# Designing a nanobody against a bacterial amidase

A binder at this site on a bacterial N-acetylmuramoyl-L-alanine amidase has two kinds of surface to satisfy. Exposed carboxylates need polar partners to compensate for the water they lose, while the nonpolar side chains beside them need a close fit.

Target sequence: MNPKHTRHIKRIIIHCSASDFGDVKTIREWHKMRGFSDIGYHYVILNGFRKDGQYNASDDGLIEIGRPWWREGAHTKGHNADSIGICLIGNPKFIGQPEMWFTENQLESLKALVAALRIKFGIPLENIFGHNDFAPKICPGFKVEVVRREFFS

Starting nanobody (VHH): QVQLVESGGGLVQAGGSLRLSCAASGSTFGIVSMGWYRQAPGKQRELVAVISRLGITNYADSVEGRSTISSDNAKNTVYLQLSSLKPEDTAVYYCNAPKRIVGTPYEFENYWGQGTQVTVSS

In silico complex, binder last:
Amino acid sequence: MNPKHTRHIKRIIIHCSASDFGDVKTIREWHKMRGFSDIGYHYVILNGFRKDGQYNASDDGLIEIGRPWWREGAHTKGHNADSIGICLIGNPKFIGQPEMWFTENQLESLKALVAALRIKFGIPLENIFGHNDFAPKICPGFKVEVVRREFFS
Amino acid sequence: QVQLVESGGGLVQAGGSLRLSCAASGSTFGIVSMGWYRQAPGKQRELVAVISRLGITNYADSVEGRSTISSDNAKNTVYLQLSSLKPEDTAVYYCNAPKRIVGTPYEFENYWGQGTQVTVSS
């Protein structure tokens, strides 16, 4: 039996990194320093700043793979077992509009990734959430419900 | 460089309606929202309505329920429908469009139209 294909995934949960920069390598190091065994997110969408202040356009909107999808994430307490965690690199200061915090390339990549994951796992539109749907947090800096039909449908 | 051209202002009776238009031209890539502000004599400029590139709208309390902002993204144009107009809606209405500065995740340059006068007679 191949255990890599046993997870039942019902939802997508969108996060931000709460940083101005980063990538999977950076977040993995940060999470390991906090005692995680691995990066808690399944996907990370870059904003072009792998390092603070150093913009590279080819990295803007790049999708990187974090924890494999067949492994339980560590991104949303009580909801890791049946979800995919997607992290947008960005540092929201309040709940507003996604364009305030994330680049046009990040948002296009998010749209494409969510569409692909919805097909792969049979996830209905109403099961796309933000971290702030489950905890009193700013993350991901917008209300997914407000954009769900217009952006993810 | 972005140019914003407003139209649709004028004189209207109390209780009437007006539709304002704002067309953006020039280097419009990176505009993240478009919206309307107004300024009455002796008052500060205030938000009326804004629509984001994704279609998310926000309205000032004073016009909520009496206004609808919409966009035609193919034409880089936004529309503000004002109804049930009151004399206190008399103001100069300005179109605004923040545009992201390339290579900066959080810096924007604001562009403004020249304004269009709306006058509501009692």
């Amino acid at each position: 039996m191949n255990p890599k294909h046993t997870r039942h995934i019902k939802r997508i949960i969108i996060h931000c990194s709460a940083s101005d920069f980063g990538d999977v390598k950076t977040i993995r190091e940060w999470h390991k320093m906090r005692g995680f065994s691995d990066i808690g997110y399944h996907y990370v969408i870059l904003n072009g700043f792998r390092k603070d202040g150093q913009y590279n356009a080819s990295d803007d909107g790049l999708i990187e793979i974090g924890r494999p999808w067949w492994r339980e994430g560590a991104h949303t307490k009580g909801h890791n077992a049946d979800s995919i965690g997607i992290c947008l690199i960005g540092n929201p200061k309040f709940i507003g509009q996604p364009e305030m915090w994330f680049t046009e390339n990040q948002l296009e990549s998010l749209k494409a990734l969510v569409a692909a994951l919805r097909i792969k796992f049979g996830i209905p539109l109403e099961n796309i959430f933000g971290h702030n749907d489950f905890a009193p947090k700013i993350c991901p800096g917008f209300k997914v419900e407000v954009v769900r039909r217009e952006f993810f449908s | 460089q972005v140019q914003l051209v407003e139209s649709g202002g004028g004189l209207v009776q109390a209780g009437g309606s007006l539709r304002l238009s704002c067309a953006a031209s020039g280097s419009t890539f990176g505009i993240v929202s478009m919206g309307w502000y107004r300024q009455a004599p002796g008052k500060q400029r205030e938000l009326v309505a804004v629509i984001s590139r994704l279609g998310i709208t926000n309205y000032a309390d004073s016009v909520e329920g009496r206004s609808t902002i919409s966009s035609d993204n193919a034409k880089n144009t936004v529309y503000l429908q004002l109804s049930s107009l009151k004399p206190e809606d008399t103001a100069v209405y300005y179109c605004n469009a923040p545009k992201r500065i390339v290579g900066t995740p959080y810096e924007f340059e604001n562009y403004w139209g020249q304004g269009t006068q709306v006058t509501v007679s009692s």

Numbering runs sequentially along each chain, not by an antibody scheme. All structures and outcomes here come from computation, and none has been measured in an assay. Each variant makes replacements in the binder and is compared with the best design so far, the incumbent.

## CDR1 and the CDR3 tip

The first variant changes phenylalanine 29 to tyrosine and valine 32 to isoleucine in CDR1, and proline 105 to arginine in CDR3. Phe29 has no steady contact, Val32 rests on target Glu99, and Pro105 on target Phe49. As for these replacements, the binder ends up with better predicted binding, and the variant becomes the incumbent.

Tyr29 meets target Glu104 and hydrogen-bonds to Asn105, while Ile32 stays on Glu99. Arg105 lies against target Asp20 and Phe49 and forms a salt bridge with Asp52, and binder Tyr106 gains a hydrogen bond to Asp20. The added polar pairings plausibly help, though no single replacement can be credited.

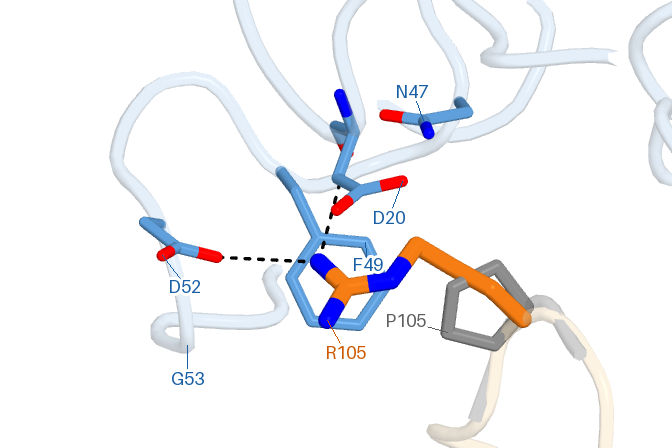
Proline 105 to arginine near target Asp20, Phe49 and Asp52, with the old side chain gray, the new one orange and target residues blue. In every panel, a dashed line is a polar contact in that particular model; a bond that most other predictions lack is treated as absent in the text.

## CDR2 and the central glutamates

The next variant changes tyrosine 29 to tryptophan, leucine 54 to asparagine and isoleucine 56 to phenylalanine. Tyr29 bonds to target Asn105, while Leu54 and Ile56 cover a patch formed largely by target Pro98, Val146, Val147 and Phe151. In the event of these replacements, predicted affinity falls sharply. No reliable pose emerges; putting a polar amide on that greasy patch is one possible cause.

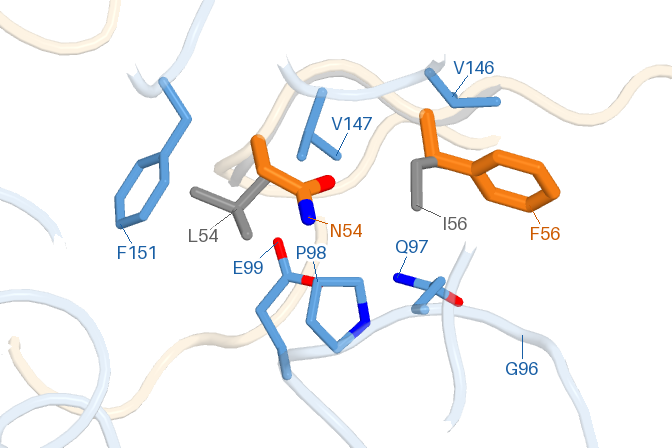
Leucine 54 to asparagine and isoleucine 56 to phenylalanine, overlaid on the incumbent's pose near target Pro98, Val147 and Phe151.

Arginine 53 to glutamate alters a residue that leans on target Glu99 and bonds to it through the backbone. If you make this replacement, modelled binding goes down steeply. The complex cannot be placed with confidence, probably because the new carboxylate is repelled by target Glu99 and Glu104.

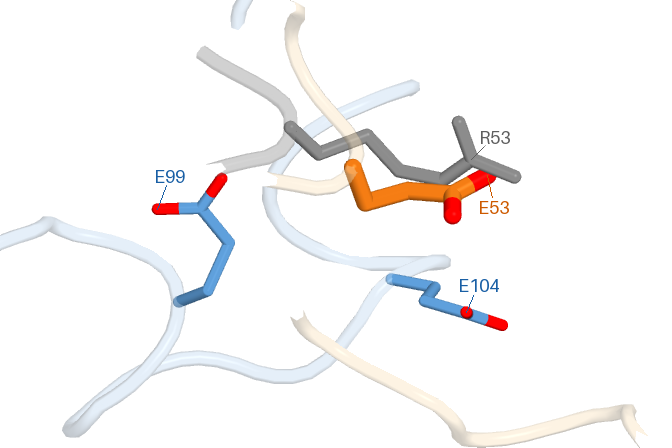
Arginine 53 to glutamate beside target Glu99 and Glu104.

## CDR3 and the neighboring loops

One variant combines isoleucine 32 to histidine, glycine 103 to methionine and tyrosine 106 to asparagine. Ile32 touches target Glu99, and Gly103 grazes target Phe49 and Tyr55. Tyr106 packs against target Trp101 and hydrogen-bonds to Asp20 and the Asn91 backbone. If these replacements are made, the binder is expected to bind far worse. The pose is unresolved, perhaps partly because asparagine is too short to span the tyrosine's partners.

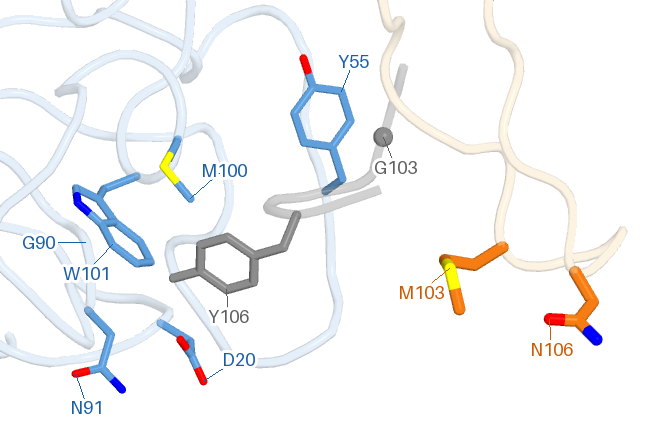
Tyrosine 106 to asparagine and glycine 103 to methionine, overlaid on the incumbent's pose near target Asp20, Tyr55 and Trp101.

Another changes isoleucine 56 to arginine, tyrosine 106 to phenylalanine and phenylalanine 108 to tryptophan. Ile56 sits on target Gln97, Pro98, Val146 and Val147, Tyr106 bonds to target Asp20, and Phe108 only brushes target Glu99 and Met100. As for this set, predicted binding ends up much weaker, with no dependable pose. Either a charge on the nonpolar patch or the missing tyrosine hydroxyl could contribute.

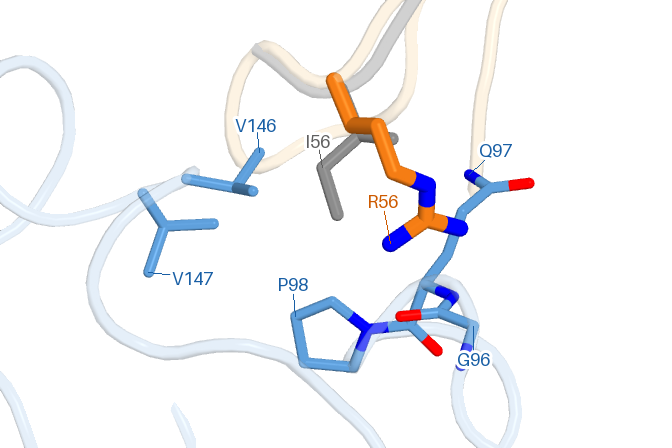
Isoleucine 56 to arginine, overlaid on the incumbent's pose near target Gln97, Pro98, Val146 and Val147.

Leucine 54 to valine comes with arginine 100 to asparagine and arginine 105 to asparagine. Leu54 covers the nonpolar patch, Arg100 pairs with target Glu104 and the backbone of Glu99 and Phe102, and Arg105 pairs with target Asp52. In the event of these replacements, affinity will probably decrease greatly. No credible complex forms, which would fit the removal of two salt bridges and some nonpolar bulk.

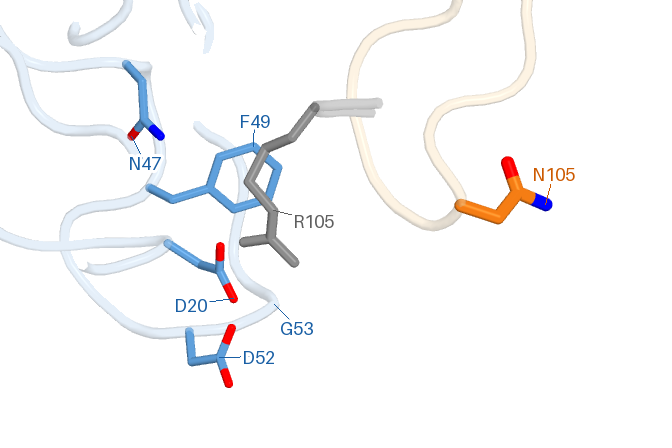
Arginine 105 to asparagine, overlaid on the incumbent's pose near target Asp20, Phe49 and Asp52.

## The edge near target Glu99 and Met100

Phenylalanine 108 to threonine shrinks a side chain that makes only glancing contact with target Glu99 and Met100. If you make this replacement alone, computed binding drops a long way. No trustworthy pose remains, and such light contacts do not explain why.

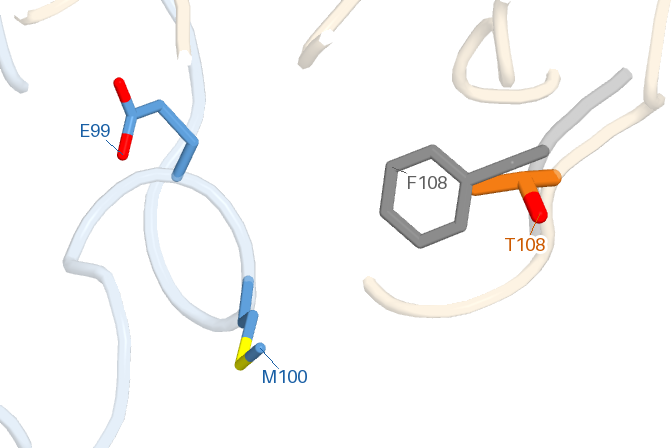
Phenylalanine 108 to threonine near target Glu99 and Met100.

The following variant joins phenylalanine 108 to threonine with serine 33 to lysine and proline 98 to isoleucine. Binder Ser33 skims target Gln97, binder Pro98 has no steady contact, and Phe108 lies at the edge as before. If all three are made, the binder is predicted to bind better, and this becomes the incumbent.

Lys33 hydrogen-bonds to target Gln97 and forms a salt bridge with Glu99, while Ile98 and Thr108 make no steady contact. Binder Ser52 trades its hydrogen bond to Glu99 for packing, Arg53 leaves Glu99 to pair with target Glu108, and Tyr106 reaches target Lys93. The lysine's charge pairing is an attractive explanation, but Ile98 might also help by reshaping CDR3. Together they evidently offset a replacement that is costly alone.

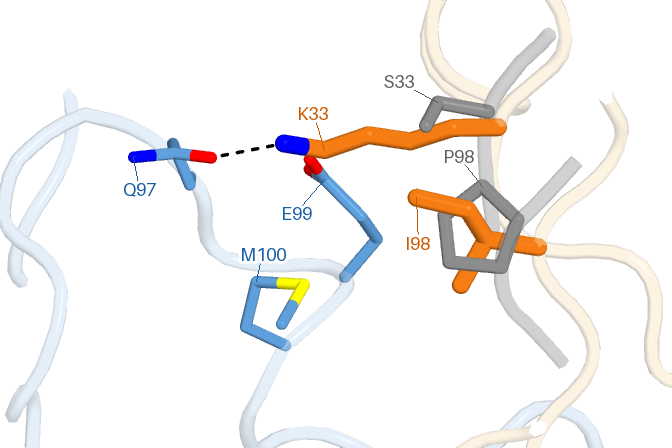
Serine 33 to lysine and proline 98 to isoleucine near target Gln97, Glu99 and Met100.

## The CDR1 and CDR3 flanks

Tyrosine 29 to asparagine, isoleucine 32 to asparagine and tyrosine 106 to glutamine are tried together. Tyr29 touches target Glu104 and Asn105, Ile32 touches target Glu99, Met100 and Glu104, and Tyr106 touches target Asp20, Lys93 and Trp101. As for this trio, the binder ends up far worse in the prediction. It adopts a different pose in which none of the new residues holds a steady contact, suggesting that small amides cannot supply the lost packing.

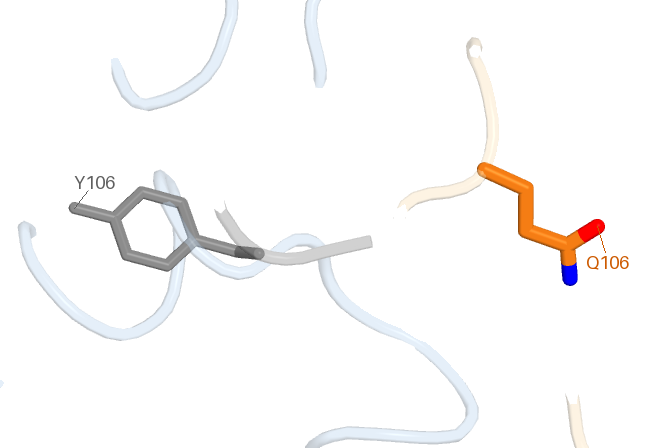
Tyrosine 106 to glutamine, with the incumbent overlaid on the variant's pose and no target residue close enough to draw.

Next come glycine 103 to methionine, arginine 105 to leucine and tyrosine 106 to asparagine. Gly103 lies lightly against target Phe49 and Tyr55, Arg105 now bridges to both target Asp20 and Asp52, and Tyr106 also bonds to Asp20. In the event of these replacements, expected affinity decreases severely. The model finds no convincing pose, plausibly because both aspartates lose their partners.

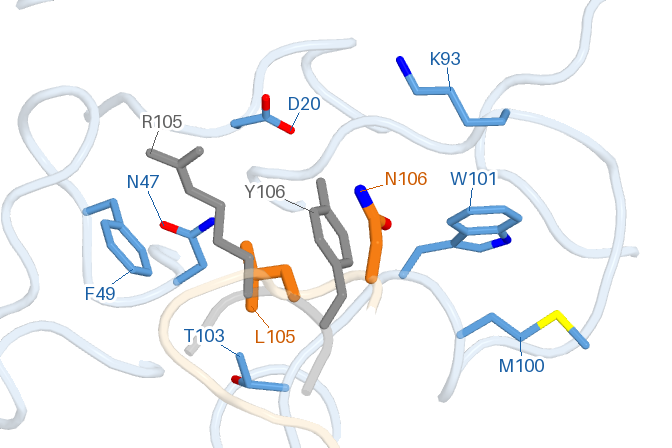
Arginine 105 to leucine and tyrosine 106 to asparagine near target Asp20, Phe49, Lys93 and Trp101.

## Across the helical face

This variant changes isoleucine 32 to leucine, serine 52 to alanine and arginine 53 to phenylalanine. Ile32 contacts target Glu99, Met100 and Glu104, and Ser52 contacts Glu99. Arg53 lies along target Glu104 and Leu107 and pairs with Glu108. If you make these replacements, predicted binding goes down.

Leu32 and Ala52 touch only Glu99. Phe53 packs against target Glu104, Leu107, Glu108 and Phe151 but cannot form the salt bridge, so the added nonpolar contact may not repay what is lost.

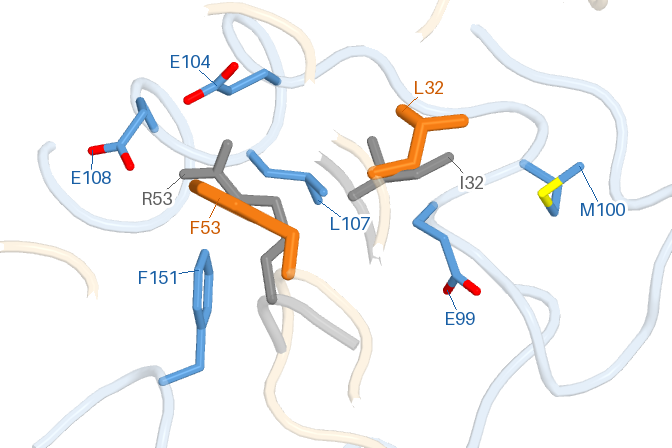
Arginine 53 to phenylalanine and isoleucine 32 to leucine near target Glu99, Glu104, Leu107 and Glu108.

Serine 52 to glutamate accompanies leucine 54 to phenylalanine and arginine 100 to leucine. Ser52 adjoins target Glu99, and Leu54 nestles among target Pro98, Glu99, Leu107, Val147 and Phe151. Arg100 bonds to target Glu104 and the backbone of Glu99, Met100 and Phe102. If these are made, the binder is expected to bind much worse, and its placement becomes uncertain. Charge repulsion, crowding and lost hydrogen bonds are all candidate causes.

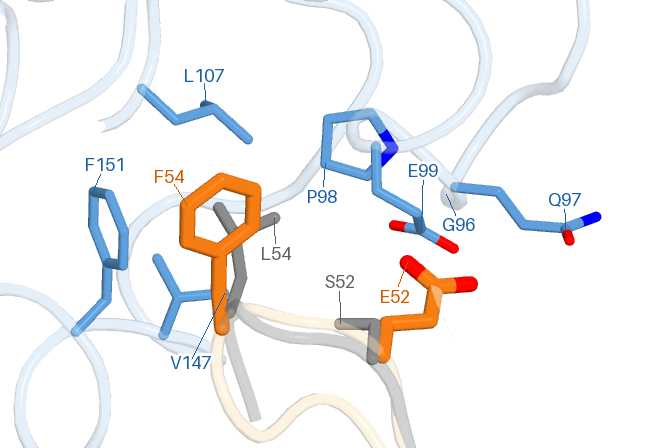
Leucine 54 to phenylalanine and serine 52 to glutamate, overlaid on the incumbent's pose near target Glu99, Leu107 and Phe151.

Another variant changes isoleucine 56 to tyrosine, arginine 100 to tyrosine and arginine 105 to valine. Ile56 touches target Pro98 and Val147, while the arginines hold target Glu104, the nearby backbone, Asp20 and Asp52. As for these replacements, modelled binding ends up far weaker. No pose is well supported, possibly because neither tyrosine nor valine offers arginine's charge and multiple hydrogen-bond donors.

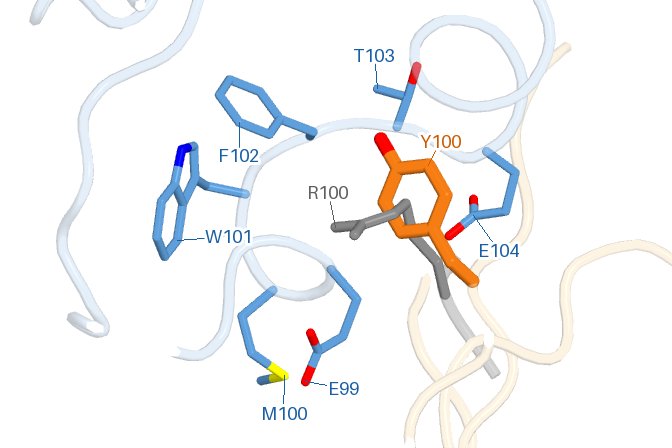
Arginine 100 to tyrosine, overlaid on the incumbent's pose near target Glu99, Met100, Phe102 and Glu104.

Tyrosine 29 to phenylalanine is combined with serine 52 to threonine and arginine 105 to asparagine. The old residues respectively bond to target Asn105, touch target Glu99 and pair with target Asp20 and Asp52. In the event of these replacements, affinity will probably decrease.

Phe29 keeps its packing without the hydrogen bond, and Thr52 bonds to Glu99. Binder Asn105 reaches the Asp20 backbone but forms no salt bridge, and Lys33 loses its bond to target Gln97. The polar losses seem to outweigh the gains.

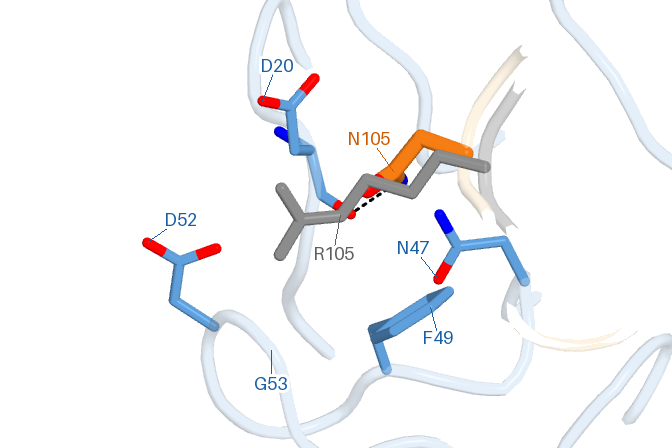
Arginine 105 to asparagine near target Asp20, Phe49 and Asp52.

## The CDR2 turn

Glycine 55 to leucine adds a side chain where the binder scarcely meets target Glu150. If you make this replacement, predicted binding goes up substantially, and the variant becomes the incumbent.

Leu55 packs against target Val147 and Glu150. Binder Leu54 now reaches target Phe142, framework Asn73 hydrogen-bonds to Glu150, and Tyr106 shifts from target Trp101 to Phe94, while Ile56 gives up Val147. The leucine probably fills vacant space and extends the nonpolar seal.

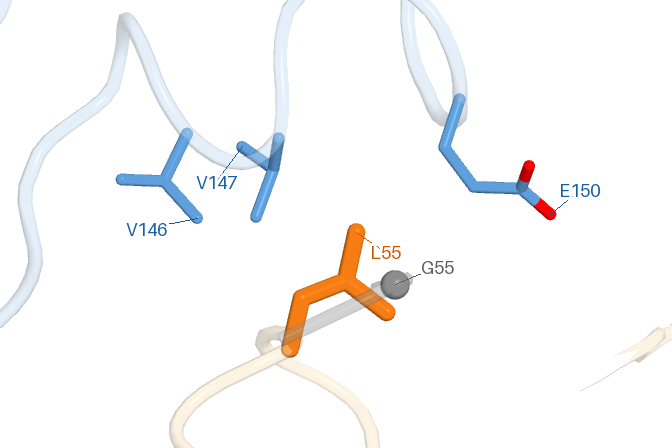
Glycine 55 to leucine near target Val146, Val147 and Glu150.

Leucine 55 to tyrosine puts an aromatic ring in place of that contact with target Val147 and Glu150. If this replacement is made, the binder is predicted to bind worse.

Tyr55 lies on target Glu150 and Phe151, leaving Val147 to binder Ile56. Despite some new CDR1 contacts, the Leu54 contact with target Phe142 and the Asn73 hydrogen bond disappear. The ring may be too bulky for the same seating.

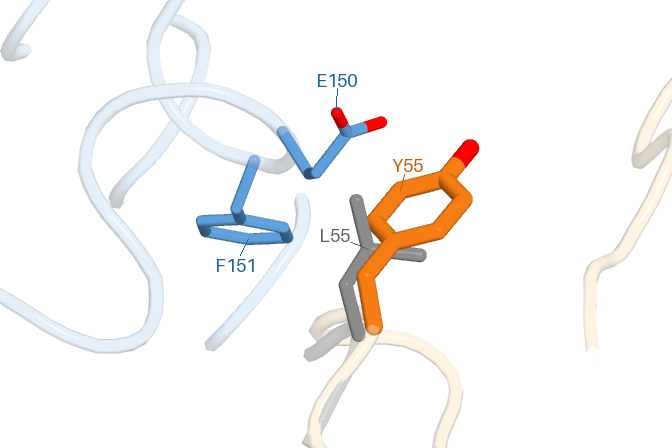
Leucine 55 to tyrosine near target Glu150 and Phe151, with the incumbent overlaid on the variant's pose.

Serine 52 to lysine changes a small residue pressed against target Glu99. As for this replacement, predicted binding ends up far worse, with no secure pose. Although the charges are complementary, there may be too little room, particularly with binder Lys33 already serving Glu99.

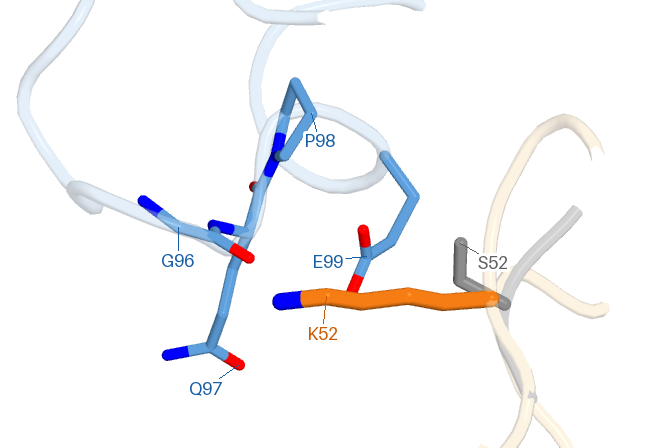
Serine 52 to lysine, overlaid on the incumbent's pose near target Gln97, Pro98 and Glu99.

## What the site favors

The best design overall carries Tyr29, Ile32, Lys33, Leu55, Ile98, Arg105 and Thr108 as its replacements. It has a confidently modelled interface and is predicted to bind far better than the starting nanobody.

Final sequence: QVQLVESGGGLVQAGGSLRLSCAASGSTYGIIKMGWYRQAPGKQRELVAVISRLLITNYADSVEGRSTISSDNAKNTVYLQLSSLKPEDTAVYYCNAIKRIVGTRYETENYWGQGTQVTVSS

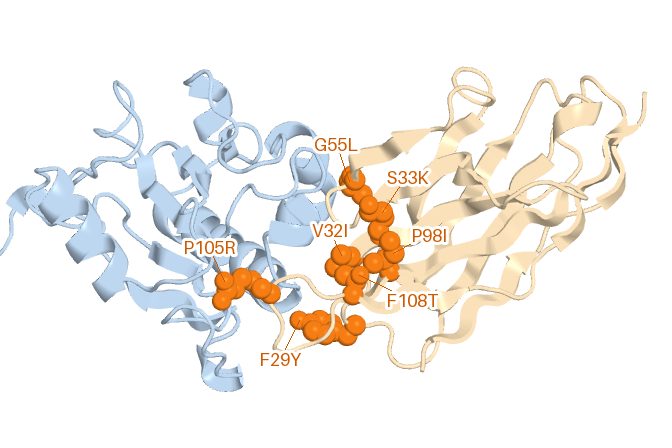
The final complex, with the target pale blue, the binder pale orange and side chains that differ from the start shown as orange spheres.

The predictions favor positive side chains at specific binder positions: Lys33 for target Glu99, Arg53 for target Glu108, and Arg105 for target Asp20 and Asp52. Arg100 supplies hydrogen bonds to the target backbone at Glu99, Met100 and Phe102. Tyrosines at binder 29 and 106 combine packing with bonds to target Asn105 and Asp20, respectively.

They also favor aliphatic packing, with binder Ile32 against target Glu99, and Leu54, Leu55 and Ile56 over the patch around target Pro98, Val147 and Phe151. Leucine at 55 is the clearest single gain, beating both glycine and tyrosine.

They disfavor glutamate at binder 53, lysine at 52, where a small residue seems to fit best, and threonine at 108 without the accompanying Lys33 and Ile98. Variants that remove the interface arginines or tyrosines, or put polar or aromatic residues at 54 and 56, also fare poorly, although most of that evidence comes from combined replacements.